Reading an antibody interface with a TetR family regulator

The target is a TetR family transcriptional regulator from an Actinomycetes bacterium: MIIVIEISYEGRHIQMKRRNIRQEMISGAINLLAERGVQGTSFAVVTEATDTPRGSIYHHFPGGKNELIEAAVASIGSVVKTLIDAVDVSSPIEVVEQFVGSWRALLLANNFASNCAVANVSLGAGDDDSLRDSAGGVFNDWRESLASAFERSGVDRDDAVDFADVCLAAVEGAMILGRASGSDDIFDALSRQLSKLVG

The starting binder is an antibody Fv, with each chain numbered sequentially: VH: EVQLLESGGDLIQPGGSLRLSCAASGVTFDSYYMSWVRQAPGKGLEWVSIISGGGSTYYADSVKGRFTISRDNSKNTLYLQMHSLRAEDTAVYYCARYPSGKHKHVWGKGTTVTVSS VL: DIVMTQSPSFLSASVGDRVTITCRASQGVGLFVAWYQQKPGKAPKLLIQAFGNLQSGVPSRFSGSGSGTEFTLTISSLQPEDFATYYCQQTFNRTLTFGQGTKVEIK

The light chain lies against target helices carrying L83 and G101 to A109. The heavy chain meets the loop at target N111 and F112, and the stretch from G182 to the acidic D184 and D185. Below, binder residues are marked heavy or light, and all others belong to the target. Nothing was measured in a lab: structures and outcomes alike come from computation. Each variant is made from, and compared with, the best design so far.

What happens with heavy Y33->A, S52->T and G53->P? The tyrosine packs against L108 and F112 and hydrogen-bonds to N111 and D184. The serine grazes G182 and S183, and the glycine makes a backbone bond with G182.

Prediction: Binding is stronger, and these mutations carry forward. The pose shifts, with heavy A33 keeping only the backbone bond to N111. Heavy T52 and P53 pack against F112, and T52 bonds to the G182 backbone. Together, these compact side chains may fit around F112 better than the tyrosine did.

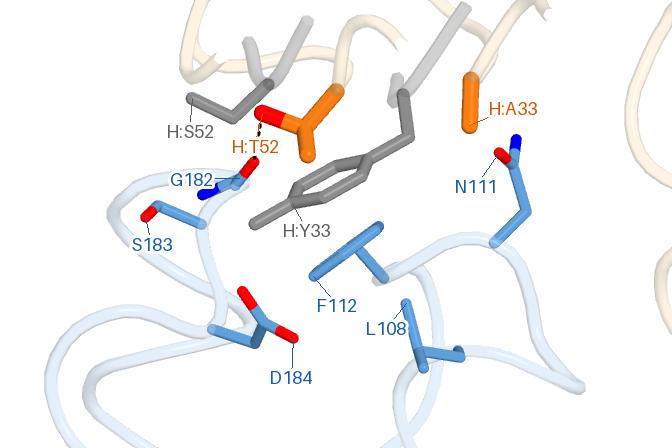
Heavy Y33->A and S52->T near L108, N111, F112 and G182, with old side chains gray, new ones orange and target residues blue. Each close-up shows one of several predicted models, with close polar atoms joined by dashes; the description keeps to bonds found in a majority of the models.

How about heavy S56->Q with light Q49->L? The serine hydrogen-bonds to S183 and D185, while the glutamine brushes M16 and A109.

Prediction: This variant binds worse. Heavy Q56 bonds to S183 and the D184 backbone, and light L49 makes no lasting contact. Both heavy Q56 and Y58 are left without a bond to D185, so the longer side chain may disturb this polar patch.

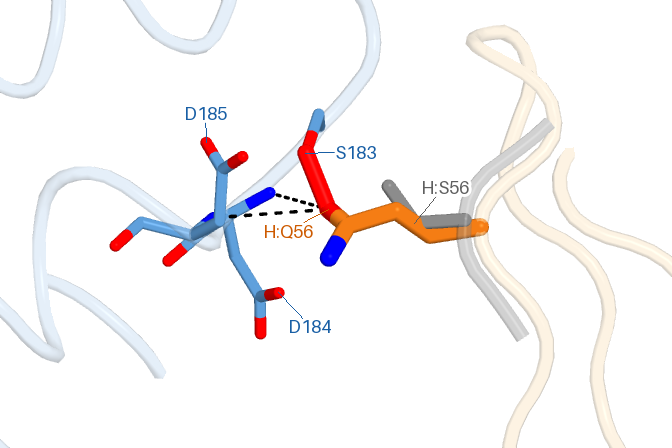
Heavy S56->Q beside S183, D184 and D185.

What follows from heavy S31->L, T52->S and Y98->N? The serine's backbone bonds to N111, the threonine contacts F112 and G182, and the tyrosine rests on L108 and A109.

Prediction: Binding weakens. Heavy S52 keeps the threonine's contacts, but L31 and N98 only skim N111. The lost ring packing and backbone bond are plausible causes.

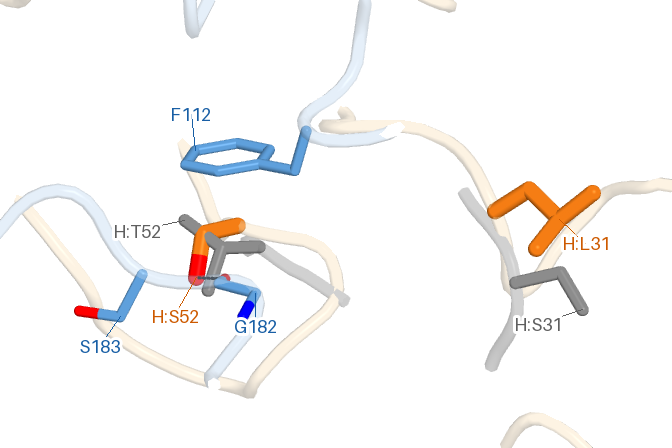
Heavy T52->S and S31->L, shown with F112, G182 and S183.

What do heavy Y32->T, light G30->L and light F32->M do? The tyrosine leans on N111, the glycine lightly touches L83 and Q98, and the phenylalanine covers S102, A105 and L106.

Prediction: Binding is far weaker. The complex cannot be placed with confidence, so there are no new contacts to read. Removing aromatic rings from both chains may cost too much packing.

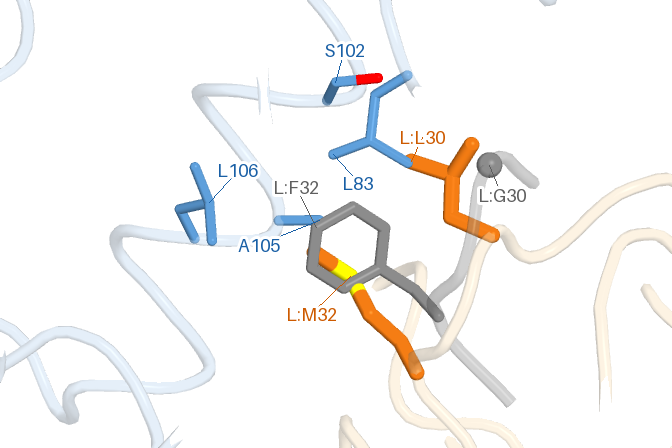
Light F32->M and G30->L with L83, S102, A105 and L106.

Consider light L31->F and F92->G. The leucine packs against I14 and L83, and the phenylalanine lies over G101. How does the pair fare?

Prediction: The design binds much worse, again without a reliable pose. Glycine in a helix leaves a flat surface that a ring can cover, so losing that ring may matter. Crowding near L83 is also possible.

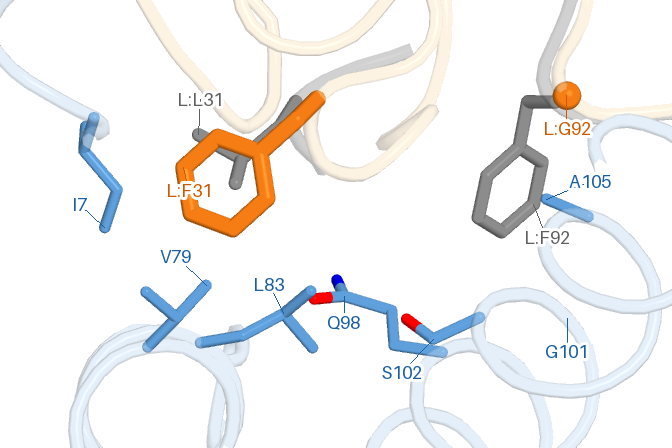
Light L31->F and F92->G near L83, Q98 and G101.

What about heavy T52->M with light F32->Q? The threonine bonds to G182 and packs on F112, while the phenylalanine spans S102, A105 and L106.

Prediction: Weaker binding results. Heavy M52 reaches L108 and F112 but has no hydroxyl for G182, and light Q32 retains only A105. Heavy S56 and Y58 also lose their bonds to the target aspartates. Both new side chains probably suit their surroundings less well.

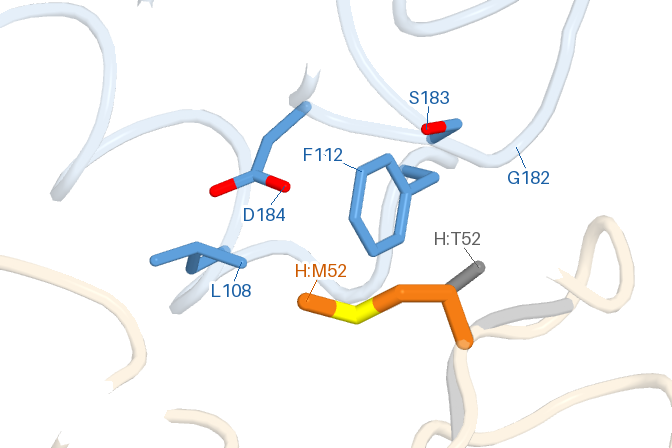
Heavy T52->M with L108, F112 and G182.

How do heavy Y98->H, light F32->I and light L54->M change things? The tyrosine sits on L108 and A109, the phenylalanine on S102, A105 and L106, and the leucine grazes I3, I5 and M16.

Prediction: The variant binds far worse. Heavy H98 merely brushes N111, light I32 brushes L83, and light M54 has no stable contact. Light L31 gains a hold on S102, but light R94 loses its salt bridge to D184. Hydrophobicity alone seems insufficient at light 32, where a flat ring may be needed.

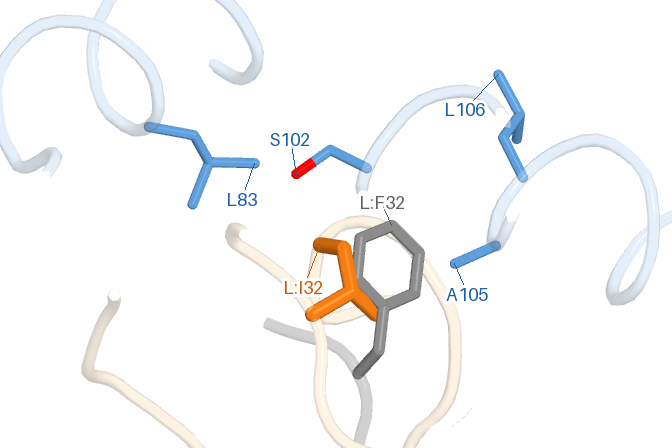
Light F32->I beside L83, S102, A105 and L106.

What comes of heavy A33->S, Y98->F and K102->N? The alanine's backbone bonds to N111, the tyrosine packs on L108 and A109, and the lysine has no steady partner.

Prediction: Binding is about the same, and the variant is set aside. Heavy S33 adds a bond to N111 and heavy N102 bonds to N31. Heavy F98 loses its packing, and heavy S56 lets go of D185. Gains and losses may cancel.

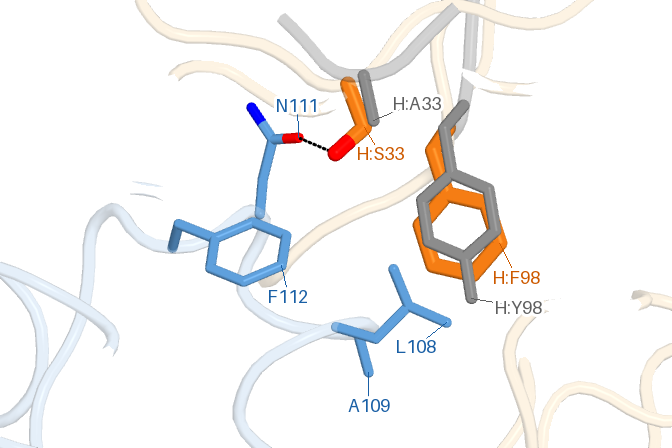
Heavy A33->S and Y98->F near L108, A109 and N111.

Take heavy Y32->S, heavy T52->I and light G28->L. The tyrosine packs on N111, the threonine engages F112 and G182, and the glycine's backbone bonds to Q98. What is the effect?

Prediction: This design binds worse. Light L28 packs on D88 and Q98, but heavy S32 hardly reaches N111, and heavy I52 keeps F112 without the G182 bond. Heavy S31 and S56 lose hydrogen bonds too. New contacts apparently fail to repay these losses.

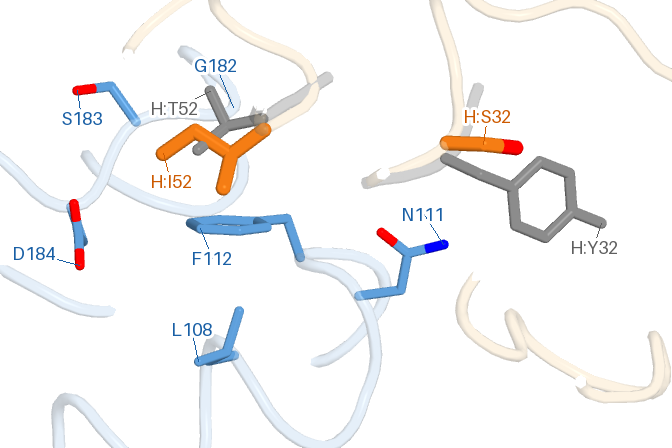
Heavy T52->I and Y32->S with N111, F112 and G182.

And heavy T52->S, heavy G54->A and light F92->L? The threonine contacts F112 and G182, the glycine makes a backbone bond with G182, and the phenylalanine covers G101.

Prediction: Binding is much weaker. The pose shifts, yet all those contacts survive, and heavy A54 adds packing on G182. The contacts do not explain the drop.

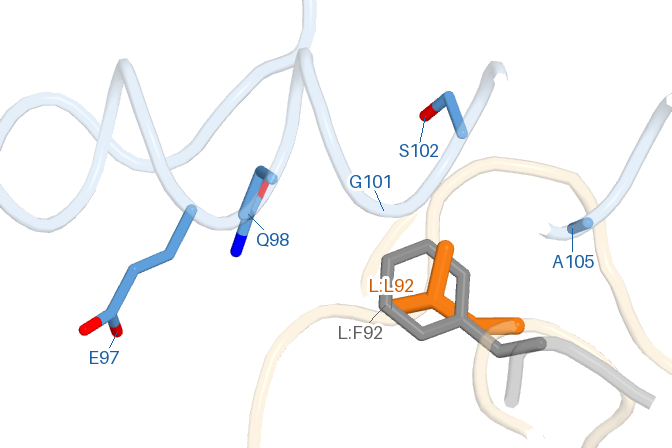
Light F92->L near Q98, G101 and S102.

What happens with heavy K102->N and light G30->V? The lysine holds nothing steadily, and the glycine just touches L83 and Q98.

Prediction: The variant binds better and becomes the best design so far. Light V30 packs against L83, A86 and Q98. As the pose shifts, light L31 gains T82 and A86, and light F32 gains L83. Heavy N102 makes only glancing contacts, and heavy S56 loses D185. Fuller hydrophobic packing around L83 is the likely reason, though valine is not tested alone.

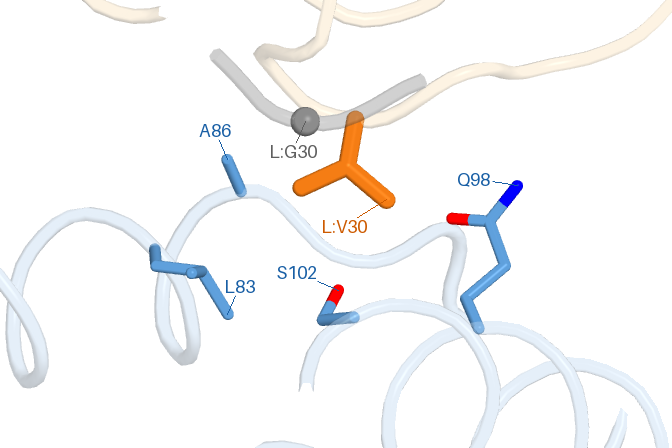
Light G30->V beside L83, A86 and Q98.

How do light F92->Y, N93->S and T95->P fare? The phenylalanine packs on Q98 and G101, and the other two have no lasting target contact.

Prediction: Binding strengthens, and all three mutations are kept. Light Y92 still covers G101 and bonds to the E97 backbone, probably through its added hydroxyl. Light S93 and P95 stay out of contact but could reshape the loop. In the shifted pose, heavy Y98, G101 and N102 gain contacts with N111, E35 and N31 respectively, while light G28 loses its bond to Q98 and light R94 its salt bridge to D188.

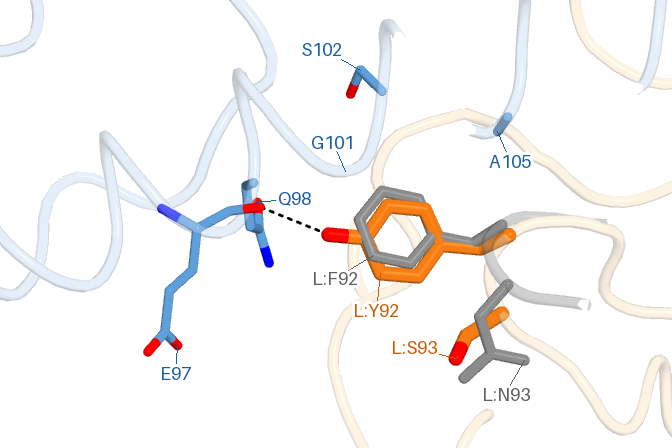
Light F92->Y and N93->S with E97, Q98 and G101.

What about heavy T52->K and light G52->L? The threonine holds F112 and G182, while the glycine skims V4 and I5.

Prediction: The design binds worse. Heavy K52 keeps F112 and forms a salt bridge with D184, and light L52 grazes A109. However, the G182 bond disappears, along with bonds from heavy S56, heavy Y98 and light Y92. A favorable charge may not offset a poorer fit.

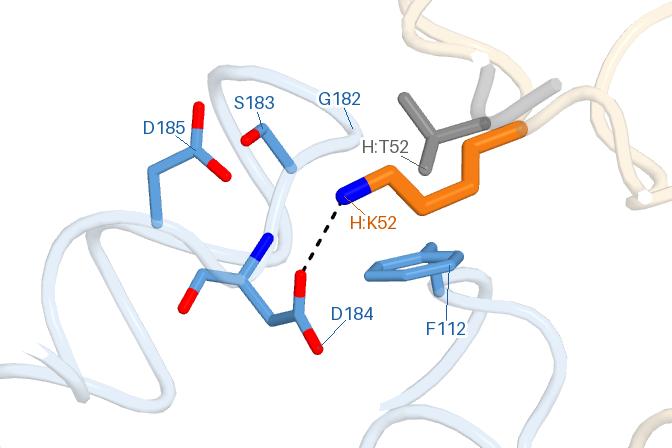
Heavy T52->K near F112, G182 and D184.

What do heavy P99->Q, G101->S and N102->R bring? The proline brushes A109 to N111, the glycine's backbone bonds to E35, and the asparagine bonds to and packs on N31.

Prediction: Binding is essentially unchanged, so these mutations are dropped. Heavy Q99 remains peripheral, and heavy S101 adds packing on N31 and E35 and another bond to E35. Heavy R102 sits near the like-charged R36, and heavy Y98 and S100 lose contacts with N111, perhaps canceling the gain.

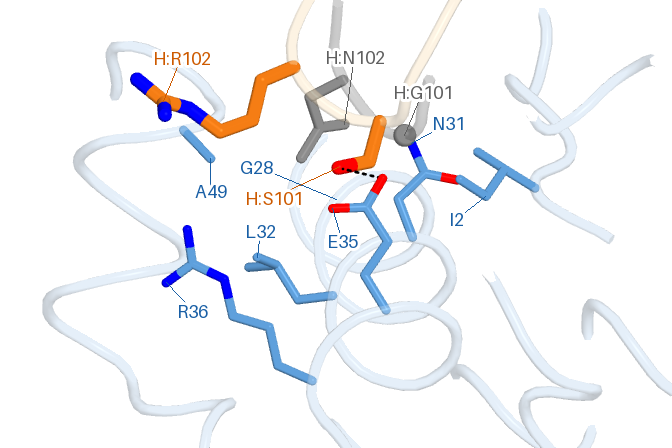
Heavy G101->S and N102->R with N31, E35 and R36.

The best design overall carries heavy Y33->A, S52->T, G53->P and K102->N, plus light G30->V, F92->Y, N93->S and T95->P. It is predicted to bind far better than the start, with a confidently modelled interface: VH: EVQLLESGGDLIQPGGSLRLSCAASGVTFDSYAMSWVRQAPGKGLEWVSIITPGGSTYYADSVKGRFTISRDNSKNTLYLQMHSLRAEDTAVYYCARYPSGNHKHVWGKGTTVTVSS VL: DIVMTQSPSFLSASVGDRVTITCRASQGVVLFVAWYQQKPGKAPKLLIQAFGNLQSGVPSRFSGSGSGTEFTLTISSLQPEDFATYYCQQTYSRPLTFGQGTKVEIK

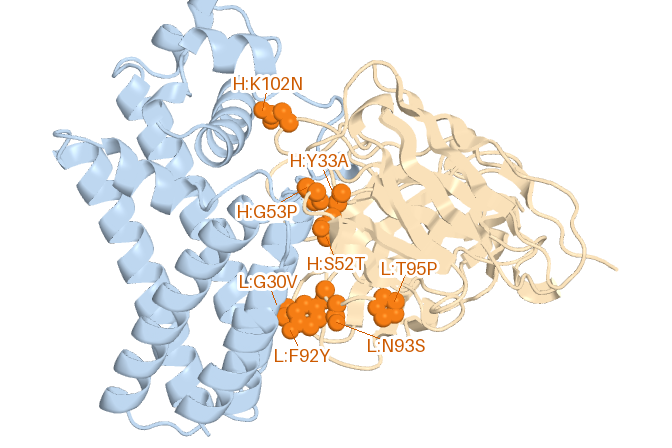
The whole final complex, with the target pale blue, the binder pale orange and side chains that differ from the start as orange spheres.

What does this target want? Because mutations came in groups, each preference is an inference. The predictions favor hydrophobic cover for the helices: valine at light 30 and leucine at light 31 around L83 and A86, and phenylalanine at light 32 over S102, A105 and L106. They also favor an aromatic ring at light 92 over G101, with tyrosine able to bond to E97.

On the heavy chain, they favor a small residue at 33, threonine at 52 and proline at 53 around N111, F112 and G182, with tyrosines at 32 and 98 against N111 and L108. Heavy G54, S56 and Y58 and light R94 supply polar partners for G182 to D185.

The changes to avoid, by these predictions, are trading the rings at heavy 32, light 32 or light 92 for non-aromatic side chains, putting asparagine or histidine at heavy 98, and placing larger residues at heavy 52 or 56. An extra hydrogen bond or salt bridge does not ensure stronger predicted binding when neighboring contacts are lost.